# Reshaping a Minibinder Against a Bacterial Sigma-70 Factor

The target is RNA polymerase sigma-70 factor from Bacteroidota.

Target sequence: MRILSSHSHRKIQQGDIKEFEKVFRKFYSSLCRLAFHFTRDRDTAEEIVQDMFYNYWKKKEKIDITGSIEAYLYQAVRNRCLKWIEHIKVQNRYTKEMELQNRIIESGDHTEMETAELNHIIDETLRQLPERCREIFILNRFEGLKYREIATKLSISIKTVEANMGKSLKIFRDRLNLYYQLTR

Starting minibinder: DDLDIDDLEEMVEEGKFPGPIQLAFELINEVKDEEKKKKIRKLLKEFLRNEKTLSEEEIQEYKEELIEIARE

Computed backbone of the complex, before any changes:
Amino acid sequence: MRILSSHSHRKIQQGDIKEFEKVFRKFYSSLCRLAFHFTRDRDTAEEIVQDMFYNYWKKKEKIDITGSIEAYLYQAVRNRCLKWIEHIKVQNRYTKEMELQNRIIESGDHTEMETAELNHIIDETLRQLPERCREIFILNRFEGLKYREIATKLSISIKTVEANMGKSLKIFRDRLNLYYQLTR
Amino acid sequence: DDLDIDDLEEMVEEGKFPGPIQLAFELINEVKDEEKKKKIRKLLKEFLRNEKTLSEEEIQEYKEELIEIARE
Repeated sequence: MRILSSHSHRKIQQGDIKEFEKVFRKFYSSLCRLAFHFTRDRDTAEEIVQDMFYNYWKKKEKIDITGSIEAYLYQAVRNRCLKWIEHIKVQNRYTKEMELQNRIIESGDHTEMETAELNHIIDETLRQLPERCREIFILNRFEGLKYREIATKLSISIKTVEANMGKSLKIFRDRLNLYYQLTR
Repeated sequence: DDLDIDDLEEMVEEGKFPGPIQLAFELINEVKDEEKKKKIRKLLKEFLRNEKTLSEEEIQEYKEELIEIARE
């Protein structure tokens, strides 16, 4: 995999939309996975990432990137996710998860390797979820179904959907906490 | 931006640049209606989810639909 350099940002600043598309295609999926961790809703995650790219393209001449473009993009998405969570007024659970992600992102230049490790942990955690928990999580987070729609589709109560999502979120939270403890 | 919706539509009809991603970002610059922007973002999301299975004809259809949304 080639590392995108500050030359990519310079080309984009000059209006090179083909270089912009290359950067978009390279990072879109991993940025969406990052945003999904915060939003727990695939549609919202994709909207945040697209909006971040729109603002980057619109303001490209004014943006000063001192590190890698990859680090900039991850920080920009993370900041938008934090603002989104703040407006939702989510309880203590999300605050702890955000603190864990802050530790990963603060070091700047290791973002590509840590992103790959995070994606692996996310994928492995999905595989290790109880089957019903995984099914409901995928329907909600990747297929975009609301809890009521999932309940109807699977012929179960909304309370059961909520319980399975709660289990999934707890498992993800515990796994990320362990990851940070082991990589300190 | 030097290209307006008329310019972009002509390029799409000729089967030339831009592709759906580039077209979506150019149209969002030109469109002021937030509902239109949401529709464009939704269609781009759908394109990205399906892109690997699309024929060139299907990609062209996405470009034409993007233009249609912008003109609504």

Every gain, loss or lack of change described here is a computed estimate, as are the structures themselves; nothing was measured.

## I21Y + F47A

Ile21, on the binder's second helix, packed against the target's Glu21, Phe24 and Arg25. Phe47, on the third helix, made only marginal contact with the target's Arg25. This mutant exchanged the first for a larger, polar-tipped aromatic and trimmed the second to a methyl group.

The double mutant was inferior by the score, so the starting design remained the running best. Neither new side chain could be placed reliably, so the contacts do not explain the result. One possibility is that tyrosine was too bulky for the space isoleucine had filled.

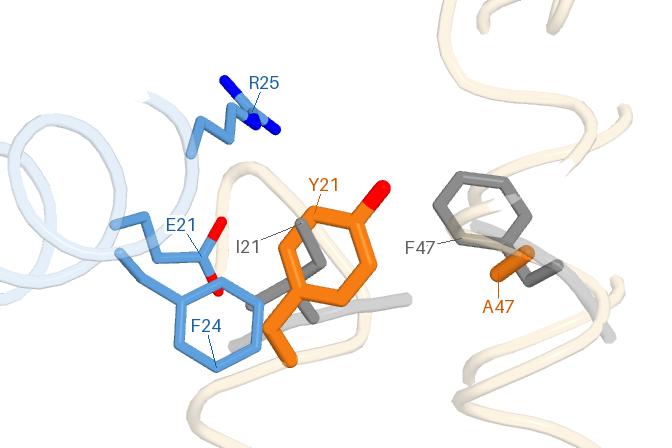
I21Y and F47A in the binder, with the old side chains in gray, the new ones in orange and the target's Glu21, Phe24 and Arg25 in blue. In every panel, a dashed line is a polar contact in that particular model; the discussion ignores those that don't recur across predictions.

## R41K + K45R

Both positions lie on the binder's third helix. Arg41 made a salt bridge with the target's Asp51, while its backbone hydrogen-bonded to Gln50. Lys45 made a salt bridge with the target's Asp43 and packed against Glu46. The two replacements kept a positive charge at each site.

Predicted affinity increased greatly, and the mutant became the running best. Lys41 preserved both of the old interactions. Arg45 gave up the salt bridge with Asp43 but packed on Glu46 and Gln50 and hydrogen-bonded to Gln50. Elsewhere, the binder's Phe25 gained contact with the target's Trp57. Arginine's larger, hydrogen-bonding head group probably suits this acidic and polar patch, though the two changes were not separated.

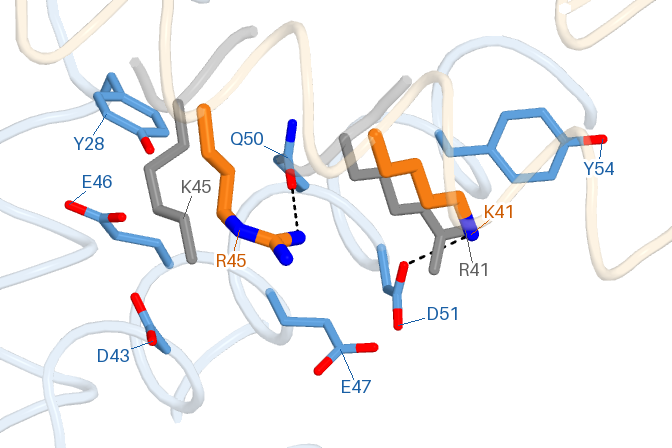
R41K and K45R in the binder, near the target's Asp43, Glu46, Gln50 and Asp51.

## F25I + L48F

Phe25, on the second helix, was now packed among five target residues: Phe20, Phe24, Phe53, Tyr54 and Trp57. Leu48, on the third helix, sat against the target's Phe24 and Tyr28. Here the aromatic ring was lost at one position and another was introduced nearby.

The pair was predicted to destabilize the complex strongly, and the running best stood. Ile25 kept Phe20, Tyr54 and Trp57 but lost Phe24 and Phe53. Phe48 kept Tyr28, lost Phe24 and picked up Arg25. Isoleucine's smaller, non-aromatic side chain may fill this aromatic pocket less well.

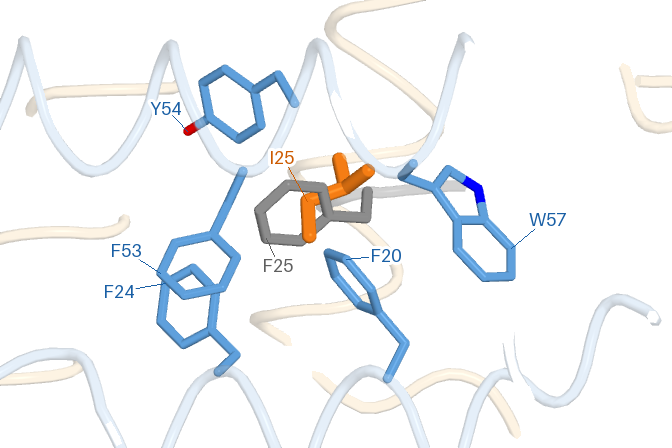
F25I in the binder, surrounded by the target's Phe20, Phe24, Phe53, Tyr54 and Trp57.

## F25S + R49E

This mutant put a small polar residue in Phe25's aromatic pocket and reversed a charge on the third helix. Arg49 made salt bridges with the target's Asp43 and Glu46, although it also lay against Arg42, a residue of like charge.

The combination was predicted to be highly deleterious, and the running best was retained. No dependable placement emerged for either new side chain. Serine is probably too small and polar to replace phenylalanine, and glutamate could not repeat arginine's salt bridges with two acids.

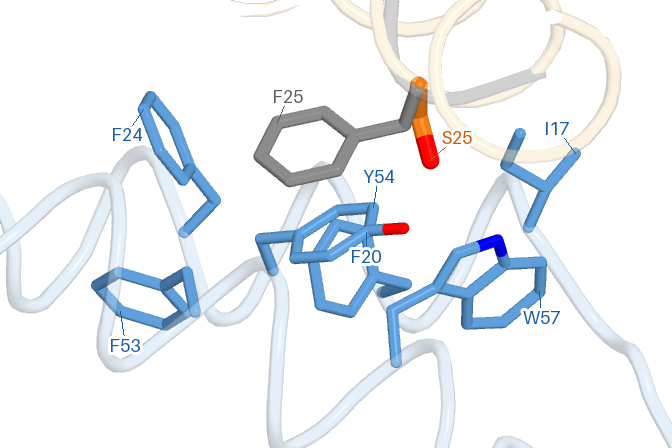
F25S, with the mutant laid onto the earlier design's pose, beside the target's Phe20, Phe24, Phe53, Tyr54 and Trp57.

## R45N + L48I

Arg45 packed on the target's Glu46 and Gln50 and hydrogen-bonded to Gln50. Leu48 still lay against Phe24 and Tyr28. Asparagine is shorter and uncharged; isoleucine is as greasy as leucine but branches closer to the backbone.

By the score, this mutant was far inferior, leaving the running best in place. Yet Asn45 was modelled with hydrogen bonds to the target's Tyr28, Glu46 and Gln50, and Ile48 touched the same two residues as leucine. The backbone hydrogen bond from the binder's Lys41 to Gln50 disappeared. The extra hydrogen bonds at position 45 make the size of the drop hard to explain, though the loss of arginine's charge beside Glu46 may have contributed.

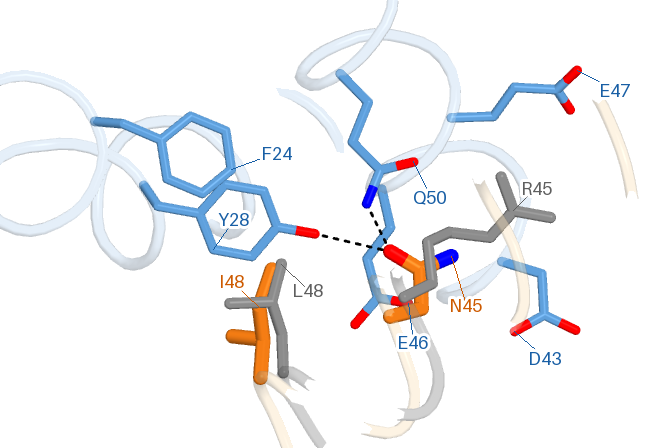
R45N and L48I in the binder, with the target's Phe24, Tyr28, Glu46 and Gln50.

## K41M + R45Q

Lys41 combined a backbone hydrogen bond to the target's Gln50 with a salt bridge to Asp51. Both replacements in this mutant removed a positive charge, one leaving a greasy side chain and the other a neutral polar one.

Predicted affinity decreased, and the running best did not change. Met41 kept the backbone hydrogen bond and packed on Gln50, but the salt bridge was gone. Gln45 still packed on Glu46 and Gln50 without arginine's hydrogen bond. Losing two positive charges beside an acidic surface is a likely reason.

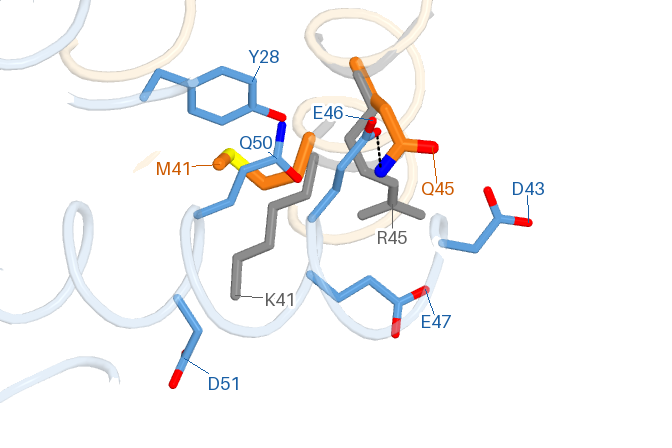
K41M and R45Q in the binder, facing the target's Glu46, Gln50 and Asp51.

## Q22M + K41N

Gln22, on the second helix, packed against the target's Ile17 and Glu21 and hydrogen-bonded to Glu21. Methionine offered a more hydrophobic surface there, while asparagine removed the charge at position 41.

The mutant was predicted to be deleterious, so it was not carried forward. Met22 reached the target's Ile17, Phe20, Glu21 and Trp57, but without the hydrogen bond. Asn41 kept its backbone hydrogen bond to Gln50 and lost the salt bridge with Asp51. Around them, the binder's Phe17 gained contact with Ile17, while Phe25 lost Trp57 and Glu26 lost Ile17. The added greasy contact may not have repaid the lost polar and charged interactions.

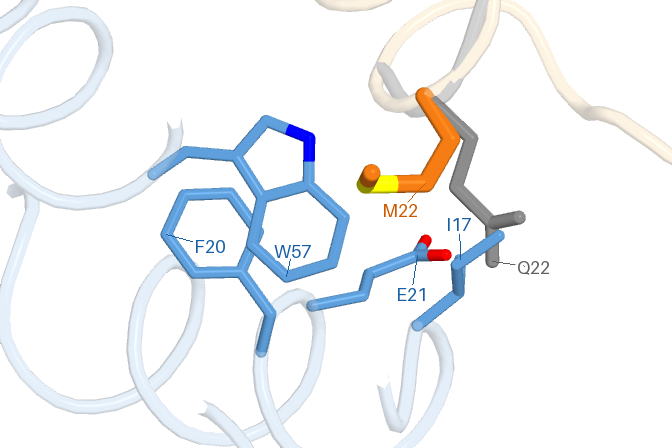
Q22M, with the old binder laid onto the new pose, near the target's Ile17, Phe20, Glu21 and Trp57.

## I21Y + K41L

Tyrosine returned at position 21, where isoleucine packed on the target's Glu21, Phe24 and Arg25. This time it came with leucine in place of Lys41, the partner of Asp51.

The result was a much lower predicted affinity, and the running best held. Neither replacement had a trustworthy modelled position, so their new contacts cannot be read. Leucine, being uncharged, cannot form lysine's salt bridge, which may account for part of the loss.

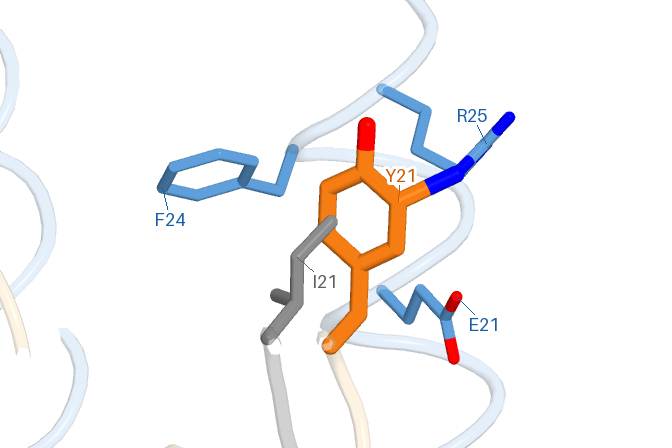
I21Y in the binder, against the target's Glu21, Phe24 and Arg25.

## F25M + R45N

Methionine is flexible and hydrophobic but lacks the ring that Phe25 set among the target's aromatic residues. Asparagine again took the place of Arg45, which packed on Glu46 and Gln50 and hydrogen-bonded to the latter.

This pair was predicted to destabilize the complex severely; the running best remained as before. The model was unsure where both side chains belonged. The missing aromatic ring is one plausible cause, but the partner change prevents a firm assignment.

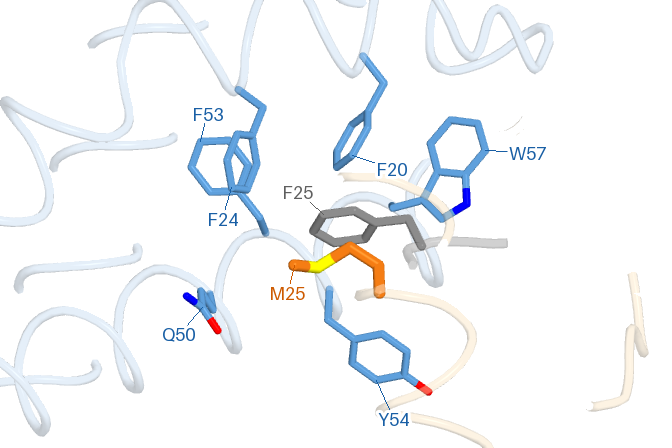
F25M in the binder, with the target's Phe20, Phe24, Phe53, Tyr54 and Trp57.

## G19S + N29G

Gly19, in the loop before the second helix, had no steady contact with the target. Asn29, on that helix, only grazed the target's Tyr54 and Trp57. One replacement added a small hydroxyl-bearing side chain; the other removed a side chain altogether.

The mutant was superior by the score and became the running best. Ser19 hydrogen-bonded to the target's Glu21, while Gly29 kept only a glancing touch on Tyr54. The binder's Glu26 lost its contact with Ile17. The new hydrogen bond is a reasonable explanation for the gain, but the contribution of N29G is unknown.

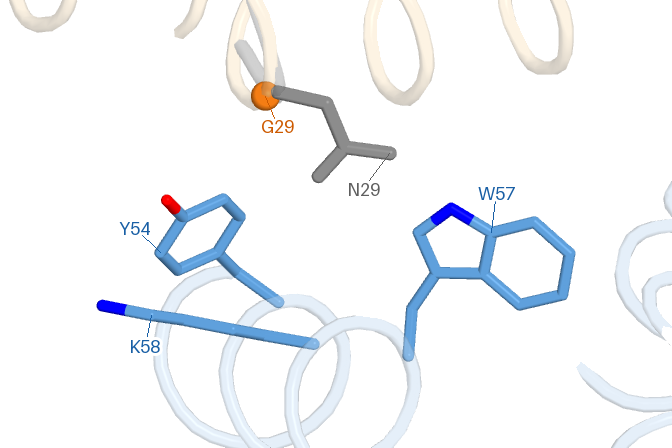
N29G in the binder, near the target's Tyr54 and Trp57.

## F25Y + R45H

Tyrosine retained the ring at position 25 and added a hydroxyl. Histidine, also ring-shaped, replaced the longer, reliably charged Arg45.

Predicted affinity fell sharply, and the running best was kept. Tyr25 still packed on the target's Phe20, Phe24, Phe53 and Tyr54, added Gln50 and hydrogen-bonded to that residue's backbone, but lost Trp57. His45 packed on and hydrogen-bonded to Glu46, losing Gln50. The tyrosine's polar hydroxyl may fit poorly in so greasy a setting, despite its hydrogen bond.

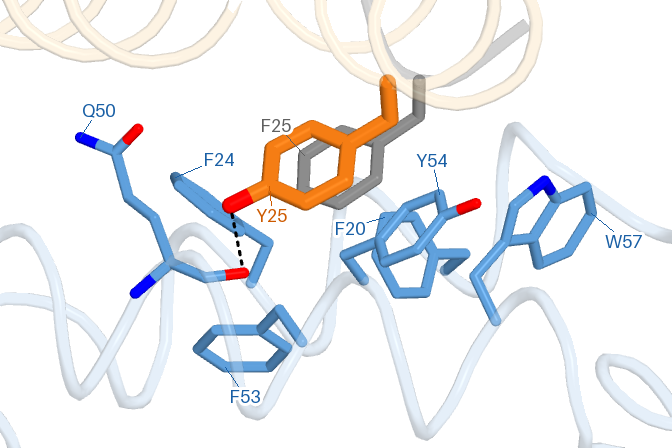
F25Y in the binder, with the target's Phe20, Phe24, Gln50, Phe53, Tyr54 and Trp57.

## R45I + L48F

Here isoleucine took Arg45's place beside the target's Glu46 and Gln50, and phenylalanine took Leu48's place beside Phe24 and Tyr28.

The double mutant was far inferior by the score and was set aside. Ile45 still packed on Glu46 and Gln50 but could no longer hydrogen-bond. Phe48 kept both of leucine's contacts and added Arg25. More contact at position 48 therefore did not bring a better result; a greasy, uncharged side chain beside Glu46 is a likely liability.

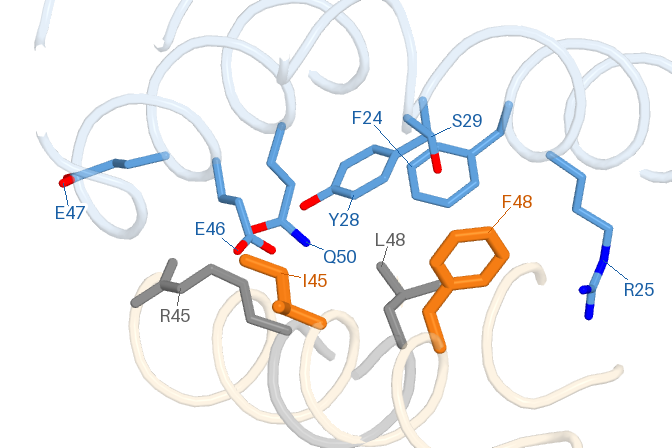
R45I and L48F in the binder, near the target's Phe24, Arg25, Tyr28, Glu46 and Gln50.

## I21A + L48P

Alanine cut back the side chain that packed on the target's Glu21, Phe24 and Arg25. Proline replaced Leu48 within the third helix.

The pair was predicted to be strongly deleterious, and the running best was unchanged. Neither replacement settled into a reliable position. Proline commonly disrupts helices, so it may have disturbed more than its own contacts, while alanine offered less surface for packing.

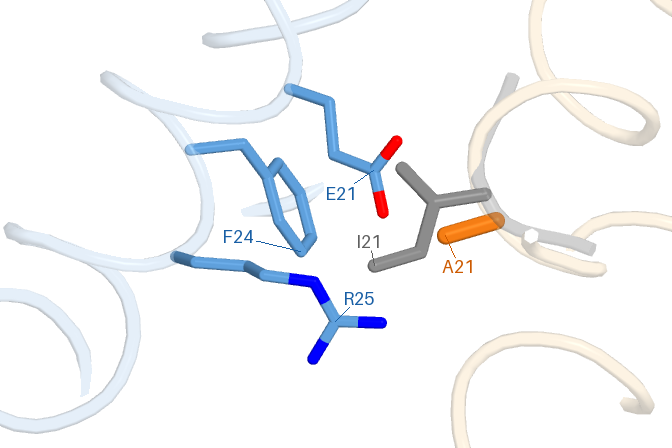
I21A, with the mutant laid onto the earlier design's pose, beside the target's Glu21, Phe24 and Arg25.

## F25R + L48F

Arginine brought length and positive charge to Phe25's aromatic pocket, together with another phenylalanine at position 48.

The modelled complex was heavily destabilized, and the running best persisted. Neither side chain was placed with confidence. Burying a charge among the target's Phe20, Phe24 and Phe53 is probably unfavorable.

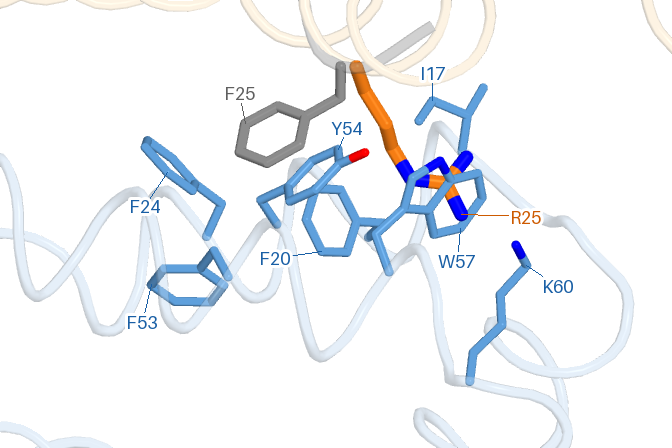
F25R, with the mutant laid onto the earlier design's pose, among the target's Phe20, Phe24, Phe53, Tyr54 and Trp57.

## S19R + F25Y

Ser19 hydrogen-bonded to the target's Glu21. Arginine replaced it with a much larger, charged side chain, while tyrosine reappeared at position 25.

This mutant was predicted to be far weaker, and the running best stayed put. Arg19 packed on Glu21 but lay close to the target's Arg25, a like charge. Tyr25 kept Phe20, Phe24, Phe53 and Tyr54, lost Trp57 and hydrogen-bonded to the backbone of Gln50. Repulsion between the two arginines may have contributed.

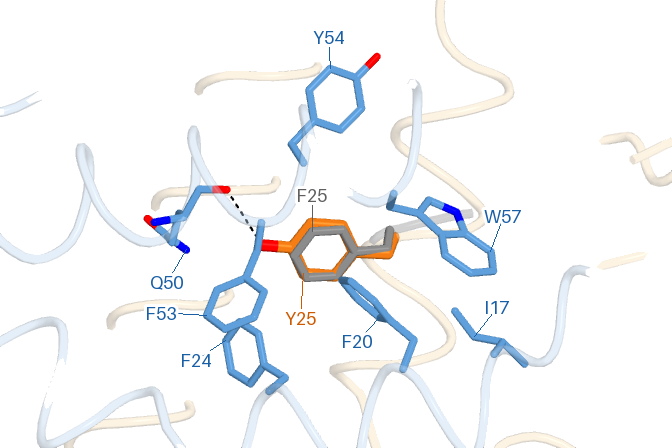
F25Y in the binder, near the target's Phe20, Phe24, Gln50, Phe53, Tyr54 and Trp57.

## The final design

The overall best was the starting design carrying G19S + N29G + R41K + K45R, with a far higher predicted affinity than the start.

Final minibinder: DDLDIDDLEEMVEEGKFPSPIQLAFELIGEVKDEEKKKKIKKLLREFLRNEKTLSEEEIQEYKEELIEIARE

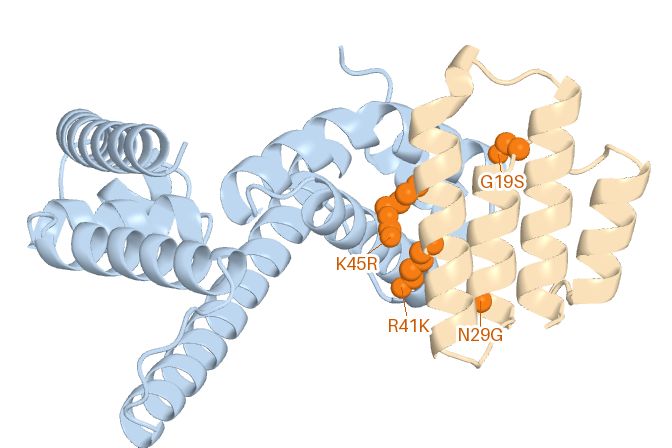
The whole final complex, with the target in pale blue, the binder in pale orange and the side chains that differ from the start as orange spheres.

## What this target wants from a binder

The predictions favor a greasy center with a charged and polar rim. At the center, Phe25 meets the target's Phe20, Phe24, Phe53, Tyr54 and Trp57. Isoleucine, serine, methionine, tyrosine and arginine all accompanied large losses there, so phenylalanine is the side chain to keep. Leu48 and Ile21 support it; changes in size or shape at either position never accompanied a gain. Because every trial paired two replacements, these lessons are patterns rather than isolated effects.

On the third helix, positive charge suits the target's acidic side. Lysine at 41 pairs with Asp51, and neutral replacements there coincided with losses. Arginine at 45 works beside Glu46 and Gln50, where asparagine, glutamine, histidine and isoleucine all fared worse in combination. Arg49 bridges Asp43 and Glu46, and its one charge reversal came with a large drop.

Near the target's Glu21, small or neutral polar side chains look best: Ser19 and Gln22 both hydrogen-bond to it. A bulky positive charge at 19 is better avoided, with the target's Arg25 so close. Above all, a new contact or hydrogen bond is no guarantee of a better prediction; several losing mutants gained one.